Scientist: The target is a transcriptional regulator: METTREKLIRATFDEVFSHGYQGASLADILAKAGVHKGSMYHFFANKKEMALAAIEETILKKNLEKYSYVETYTSGLLEAFYTQLKDTSVRDFKRGCPIANVVQEMSNIDEEFNTLMKSIYGAFRANIKAIFDKAIEVGEMKPCDTTKLALFTTSTIEGAILAAKASGNAQDYSDVIEELIAHIEGKR

The starting nanobody, numbered sequentially along its chain, is: QLQLVESGGGLVQPGGSLRLSCEASGFTVRDYYMYWYRQAPGKQRELVAFITLYDGKYYADSVKGRFTISRDNAKNTVYLQMNSLRPEDTAIYYCAKLDVQGGAVTFYWGKGTPVTVSS

Structure prediction before any mutation:
């Protein structure tokens, strides 16, 4: 059963993902959540604090689901990663990437968003670097600059999502991911 | 001059508790994801827990339900409350800040505080 706070987080994230932070009205968020404004104030002081929390919590949950396996793997780590990258069933290409969307809209105009999105991108890069560091540790991959490879990989994923969003063609994402995988395979 | 100073480690019996502190200077802990890692003798450093800007918390499976990360922004300090300690929790515990500058993502590490769980 979803709590009131969870309804607010889910509705806020969905409205921000669909319309941007500035385009997501508080009234629309509350209507989607089925939550009265007075109840919202028990959890969040205003729309901005609610949006910052919603963005962080939603992305943290997704990252935990995606990357929790890294510490327990001893073989097939890169193959598991490639399987995740290729899986388009969980992606909404029309709306794009919620991280990139918020960075483009808010990071240069609001300090709290700037700080949050730096942390979110940093954690995303750190998760990807951890995959490569673990792959080296267990012998799936030769030693290399995993900091640069993680930057390249995360940038390429974000660019692939943007390409598919712009073209309306999910195949653009898949084609870019095939090239990314080939690049990583060249490091084995 | 950026610093992370861990304290609160020591020798404790199995089933006991310790509270680790990580006092930061040179930056505001509120603005960064803050981490606890540990390193047992002969092993790689492993993630224990982290806390996010808006109080998201992650715990490694081996410590879930036993350890709690928290932050006191007024004291610029991060804590790790460790309960129901086991011999396998024996390690040097490190506080870390995720540093995102330019195109690089690195951890800034404290000096560590040793924890020994033994009868």
């Amino acid at each position: 059963m979803e709590t009131t706070r969870e309804k607010l987080i889910r509705a806020t994230f969905d409205e921000v993902f669909s319309h941007g932070y500035q385009g997501a009205s508080l009234a629309d968020i509350l209507a989607k959540a089925g939550v009265h404004k007075g109840s919202m104030y028990h959890f969040f002081a205003n729309k901005k604090e609610m949006a910052l929390a919603a963005i962080e919590e939603t992305i943290l949950k997704k990252n935990l689901e995606k990357y929790s396996y890294v510490e327990t793997y001893t073989s097939g780590l890169l193959e598991a990663f490639y399987t995740q990258l290729k899986d388009t069933s969980v992606r909404d290409f029309k709306r794009g990437c919620p991280i990139a969307n918020v960075v483009q809209e808010m990071s240069n105009i609001d300090e709290e968003f700037n700080t949050l999105m730096k942390s979110i991108y940093g954690a995303f890069r750190a998760n990807i670097k951890a995959i490569f560091d673990k792959a080296i540790e267990v012998g799936e991959m030769k030693p290399c600059d995993t900091t640069k490879l993680a930057l390249f990989t995360t940038s390429t994923i974000e660019g692939a999502i943007l390409a598919a969003k712009a073209s309306g063609n999910a195949q653009d994402y898949s084609d870019v991911i095939e090239e990314l995988i080939a690049h990583i395979e060249g490091k084995r | 001059q950026l610093q992370l100073v861990e304290s609160g480690g020591g020798l404790v019996q199995p089933g006991g508790s310790l509270r680790l502190s990580c006092e930061a200077s040179g930056f505001t802990v509120r603005d960064y994801y803050m981490y606890w890692y540990r390193q047992a003798p002969g092993k790689q450093r492993e993630l224990v827990a982290f806390i996010t800007l808006y109080d998201g918390k992650y715990y490694a499976d081996s410590v879930k339900g036993r350890f709690t990360i928290s932050r006191d922004n007024a004291k610029n300090t991060v804590y790790l409350q460790m309960n129901s300690l086991r011999p396998e929790d024996t390690a040097i515990y490190y506080c870390a800040k995720l540093d995102v500058q330019g195109g690089a993502v690195t951890f800034y590490w404290g000096k560590g505080t040793p924890v020994t769980v033994s009868s």

All structures and outcomes here are computed predictions, not measurements.

How does F50I, in the binder's CDR2, fare?

Colleague: It comes out ahead of the start in the prediction and becomes the current lead. Phenylalanine rests against target L60, whereas isoleucine meets target L64, exchanging one hydrophobic contact for another. Elsewhere, binder V100 gains target K118, while binder D31 and L53 lose target T115 and S119, respectively. These mixed shifts don't readily explain the gain.

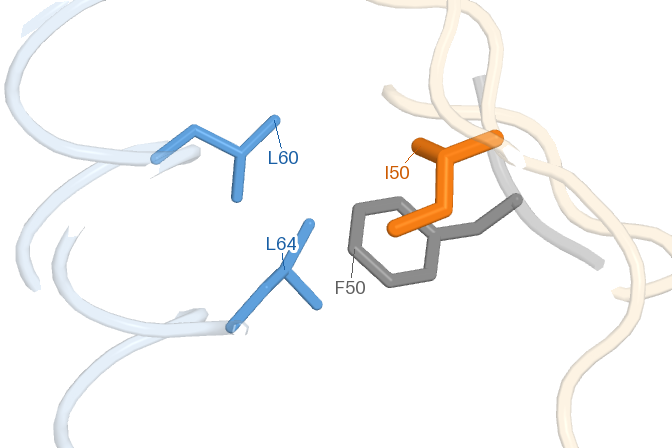
F50I beside target L60 and L64, with the old side chain gray, the new one orange and target residues blue. In every panel, a dashed line is a polar contact in that particular model; the discussion ignores those that don't recur across predictions.

Scientist: What about T52A+Y54H in the same loop?

Colleague: That variant falls far behind, with no reliable binding pose. In the current lead, T52 and the backbone of Y54 both hydrogen-bond to target E56, and the tyrosine also lies against target L52, A53 and L116. Alanine has no hydroxyl, and histidine offers a smaller, more polar ring, so either change could be responsible.

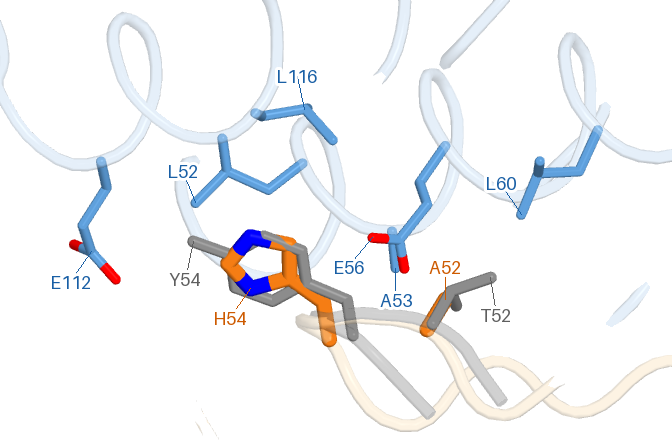
T52A+Y54H with target L52, A53, E56 and L116.

Scientist: And G103Y+V105W in CDR3?

Colleague: The prediction puts it far behind. Before the changes, the backbone of G103 hydrogen-bonds to target R125, and V105 sits against target G122, R125 and A126. Afterwards, the binder's placement is uncertain. Two large aromatic rings may be too much for a loop lying so near the target helix.

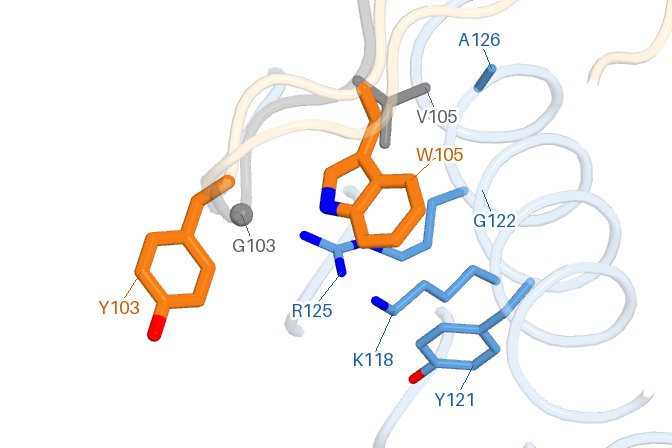
G103Y+V105W near target G122, R125 and A126.

Scientist: What does Y33I do in CDR1?

Colleague: It comes out behind. The tyrosine hydrogen-bonds to target E56 and touches target L60 and S119, while isoleucine keeps only S119. Binder I50 picks up target L60, and binder L53 loses target T115. The likely cost is that a shorter side chain without a hydroxyl cannot bond to the glutamate.

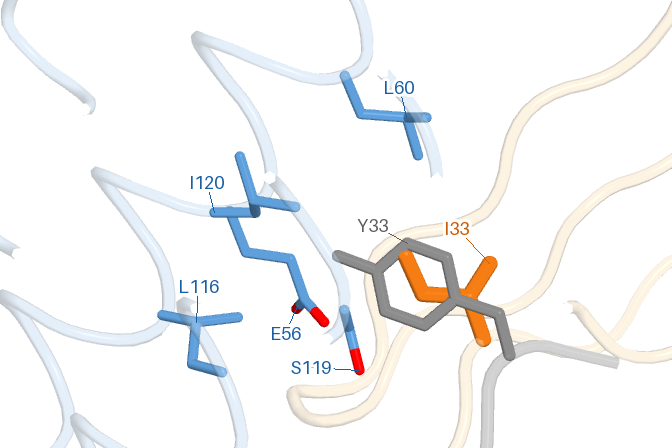
Y33I with target E56, L60 and S119.

Scientist: How about I50F+Q101E, spanning CDR2 and CDR3?

Colleague: This pair moves ahead and becomes the current lead. The restored phenylalanine switches from target L64 back to L60, and binder D31 regains target T115. Q101 has no consistent partner, but the negatively charged glutamate forms a salt bridge with target K118. This variant differs from the start only by Q101E and outranks a design already ahead of it, so the glutamate appears useful.

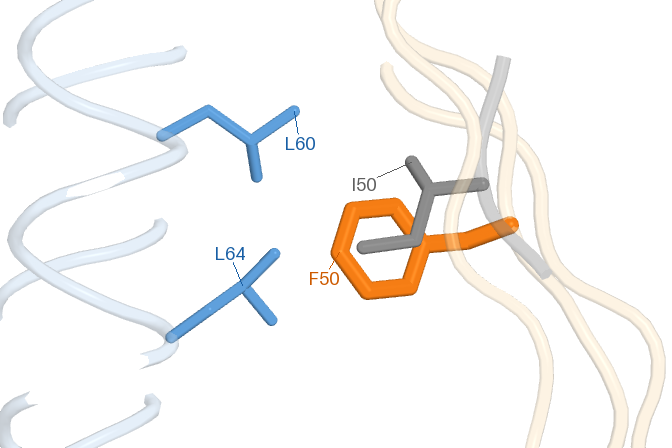
I50F beside target L60 and L64.

Scientist: What happens with Y58D+V105G, again in CDR2 and CDR3?

Colleague: It comes out ahead, and both changes are carried forward. Aspartate at 58 keeps the tyrosine's contact with target L64. Valine at 105 rests on target G122 and R125, whereas glycine only grazes that stretch, and binder T106 gains target K129. Removing the side chain may let the loop settle more comfortably, though neither change is tested alone.

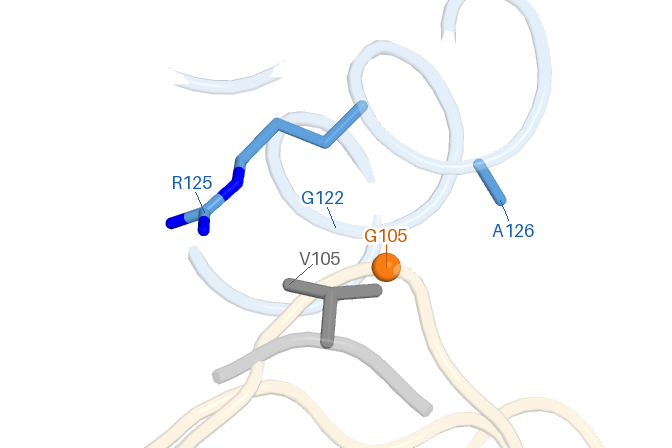
V105G with target G122, R125 and A126.

Scientist: Where does Y33N+D58M, in CDR1 and CDR2, land?

Colleague: Far behind the current lead, and without a dependable pose. It replaces the tyrosine that bonds to target E56 and lies against target S119 and A123, along with the aspartate next to target L64. Asparagine can form hydrogen bonds but probably lacks the reach, although this pair cannot separate its effect from methionine's.

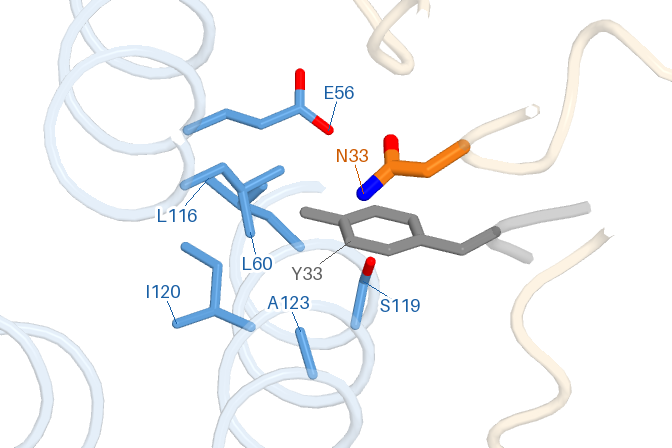
Y33N near target E56, S119 and A123.

Scientist: And D31S+Y54R in those same loops?

Colleague: That one ranks behind, and the binder shifts on the target. Serine loses the aspartate's contact with target T115. Arginine makes salt bridges with target E49 and E112 and still touches L52 and E56, but gives up the tyrosine's contacts with target A53 and L116. Binder L53 loses target T115 and its backbone bond to E56. Binder Y33 trades target A123 for L60, while binder Y35 and Y37 reach target L64 and S68. The new charge pairs apparently don't make up for the disturbed fit.

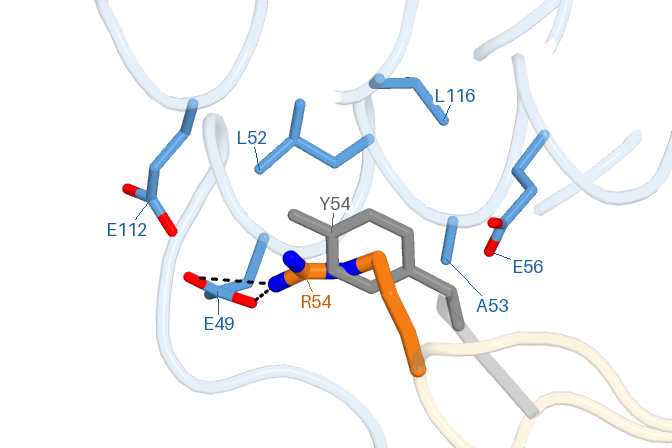
Y54R with target E49, L52, E56 and E112.

Scientist: Suppose the changes are D31Q+L98V, in CDR1 and CDR3?

Colleague: Then the design drops far behind. Glutamine only brushes target T115 and S119, where aspartate sits against T115. Leucine at 98 touches target G122 and A123, and the shorter valine touches G122 and A126. Binder F107 also meets target A126, and binder G105 forms a backbone bond with it, but binder Y33 loses its hydrogen bond to target E56. That loss may be the main cost, whichever change causes it.

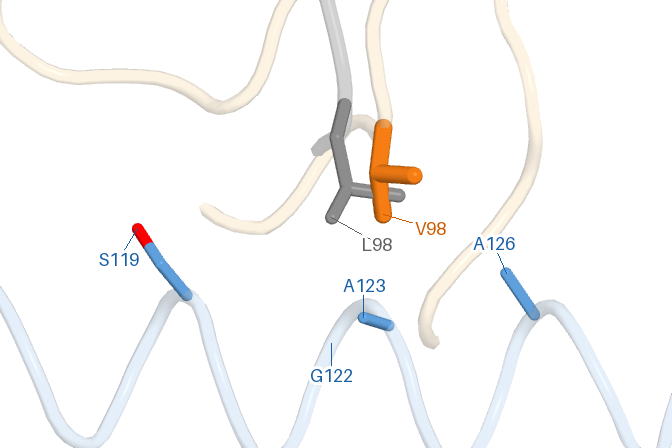
L98V beside target G122, A123 and A126.

Scientist: What about L53R alone, in CDR2?

Colleague: It trails by a wide margin, with no trustworthy placement. Leucine lies against target T115 and L116 while its backbone bonds to target E56. A long, charged arginine probably suits that partly hydrophobic spot poorly, even with acidic target residues nearby.

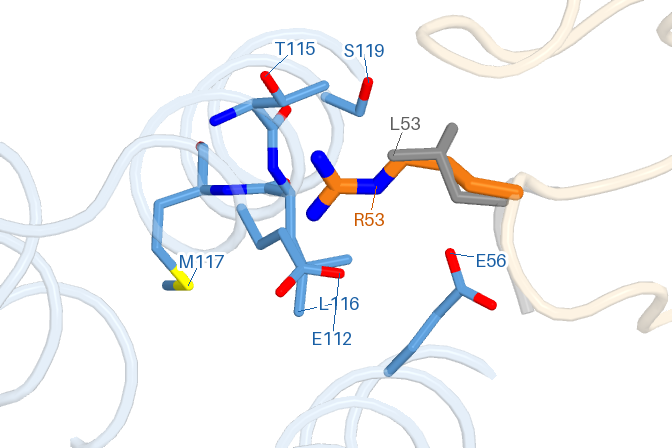
L53R laid onto the earlier design's pose, with target E56, E112, T115 and L116.

Scientist: And L53M?

Colleague: It is about level in the prediction, so the current lead keeps leucine. Methionine preserves the backbone bond to target E56 and the contacts with target T115 and L116. Taken with the arginine result, this suggests the position needs a nonpolar side chain of roughly this size, with some freedom in shape.

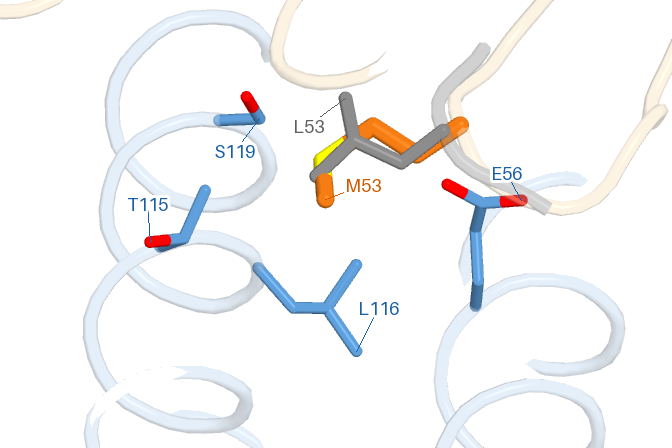
L53M with target E56, T115 and L116.

Scientist: How does L98I+G105E do in CDR3?

Colleague: It comes out far behind, and its pose is unresolved. Isoleucine branches closer to the backbone than leucine, which could spoil the fit against target G122 and A123. Glutamate adds bulk and charge where glycine skims the helix. Target R125 and K129 are close by, but opposite charges alone don't guarantee a favorable pairing.

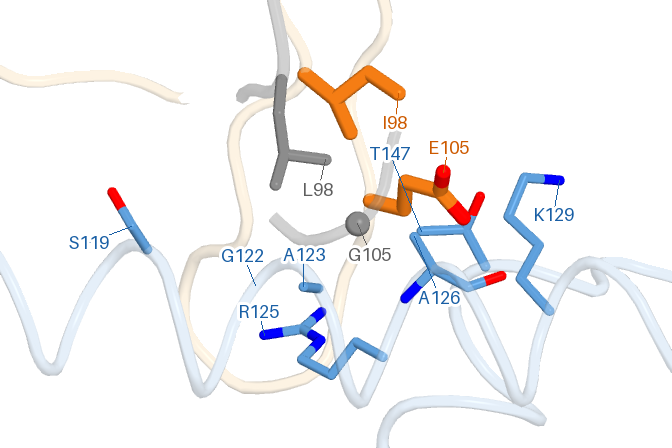
L98I+G105E laid onto the earlier design's pose, with target G122, A123, R125 and K129.

Scientist: Back in CDR1, what does Y33E give?

Colleague: A variant far behind the current lead, with no clear way of docking. The ring that meets target S119 and A123 is gone, and a negative charge replaces the hydroxyl that bonds to target E56. Repulsion between the two glutamates plausibly adds to the loss.

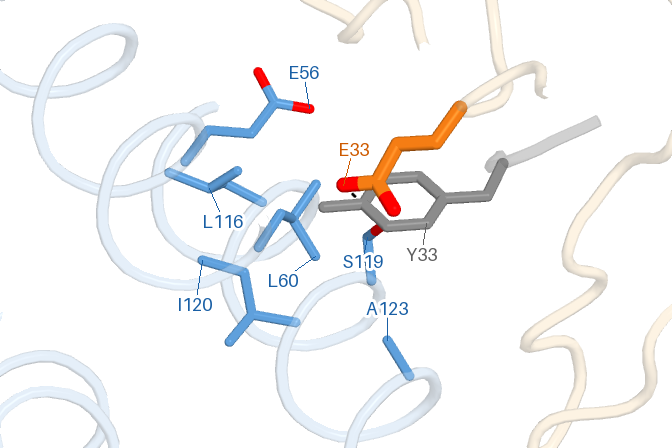
Y33E near target E56, S119 and A123.

Scientist: What of Y54F+V100F, in CDR2 and CDR3?

Colleague: The prediction places it far behind and cannot settle on a pose. Position 54 loses only a hydroxyl, and its bond to target E56 in the current lead uses the backbone. Position 100 gains a bulky ring where valine touches target K118. Crowding there is possible, but so is a role for the hydroxyl, and the contacts don't decide between them.

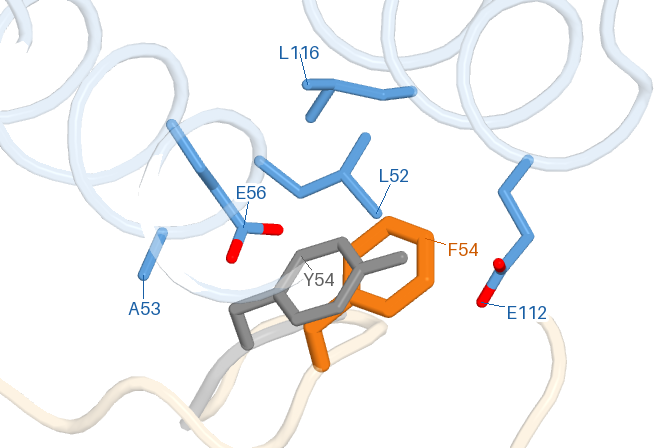
Y54F with target L52, A53, E56 and L116.

Scientist: And the neighboring CDR3 changes A104S+G105V?

Colleague: They put the design behind. Alanine rests against target R125 and bonds to it through the backbone, whereas serine makes only glancing contact with target R125 and T147. Valine sits more firmly than glycine on target G122 and R125, yet binder T106 loses target K129. That mirrors the earlier gain with glycine and hints that a side chain at 105 displaces its neighbors, though serine may contribute.

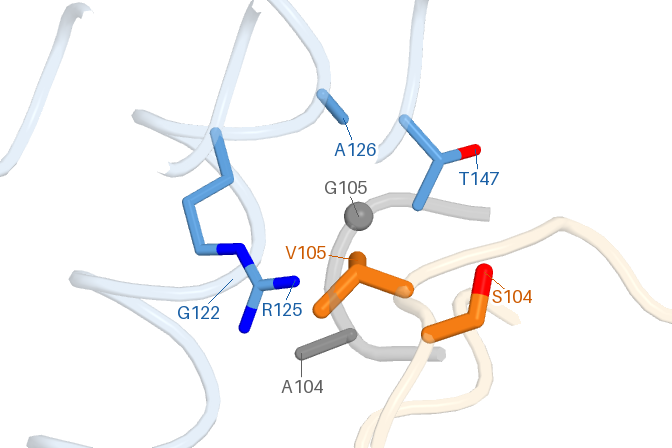
A104S+G105V beside target G122, R125 and T147.

Scientist: How does Y33N fare by itself?

Colleague: It lands far behind, with no reliable pose. This change is therefore enough for a large drop without D58M. A small polar side chain apparently cannot replace a ring that both lies against target S119 and A123 and carries a hydroxyl out to target E56. Isoleucine's milder setback, on an earlier lead, may reflect its retained hydrophobic bulk.

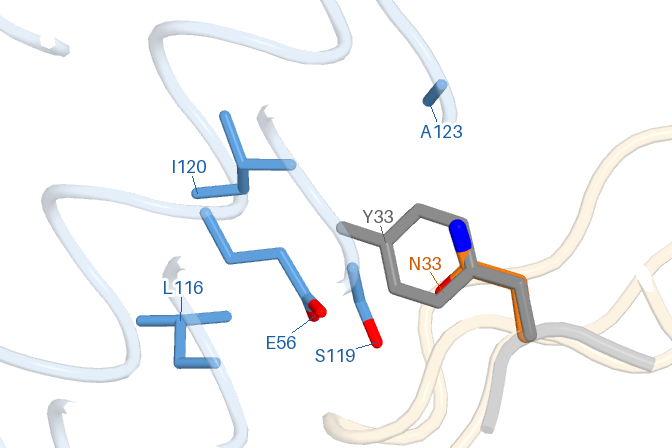
Y33N laid onto the earlier design's pose, with target E56, S119 and A123.

Scientist: What about E101Q+G105I in CDR3?

Colleague: That pair falls far behind, leaving the binder's position in doubt. In the current lead, E101 only grazes target K118, though removing its charge could still cost some attraction. Isoleucine puts a branched side chain where glycine passes close to target G122, R125, A126 and K129. Crowding would fit the other variants at 105, but the two effects aren't separated.

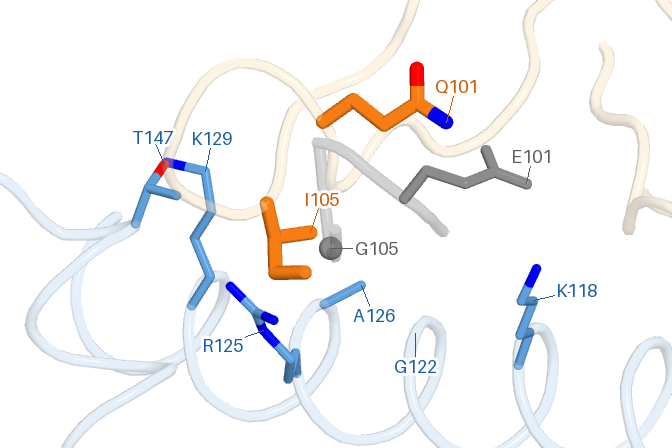
E101Q+G105I laid onto the earlier design's pose, with target K118, G122, R125 and K129.

Scientist: Which design is best overall?

Colleague: The one carrying Y58D+Q101E+V105G, which comes out far ahead of the start and has a confidently predicted interface. Its sequence is: QLQLVESGGGLVQPGGSLRLSCEASGFTVRDYYMYWYRQAPGKQRELVAFITLYDGKDYADSVKGRFTISRDNAKNTVYLQMNSLRPEDTAIYYCAKLDVEGGAGTFYWGKGTPVTVSS

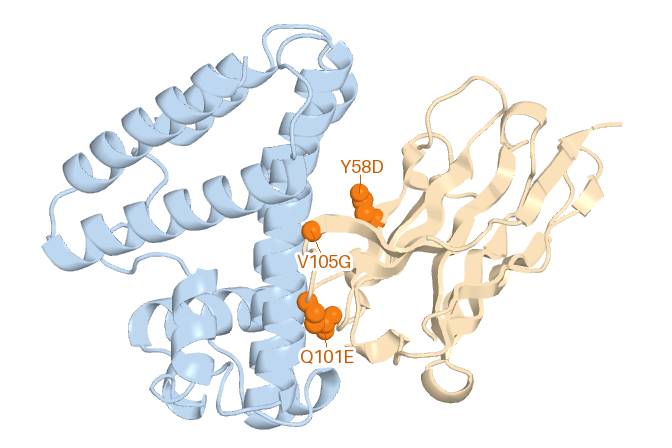
The whole final complex, with the target pale blue, the binder pale orange and side chains that differ from the start as orange spheres.

Scientist: So what does this target want from a binder?

Colleague: The predictions favor a cluster of hydrogen bonds around target E56, supplied by binder Y33, T52 and the backbone at 53 and 54. Nonpolar contacts surround it: binder F50 on target L60 and L64, leucine or methionine at 53 on target T115 and L116, and Y54 on target L52, A53 and L116. Position 58 needs no aromatic ring.

In CDR3, they favor L98 against target G122 and A123, V100 and an acidic 101 near target K118, and small residues at 104 and 105, with A104 bonding to target R125 and T106 reaching target K129 and T147. Most of that evidence comes from paired changes.

The clearest things to avoid are shorter or acidic replacements for Y33 and arginine at 53. More tentatively, the predictions also disfavor added bulk where CDR3 runs along the target helix.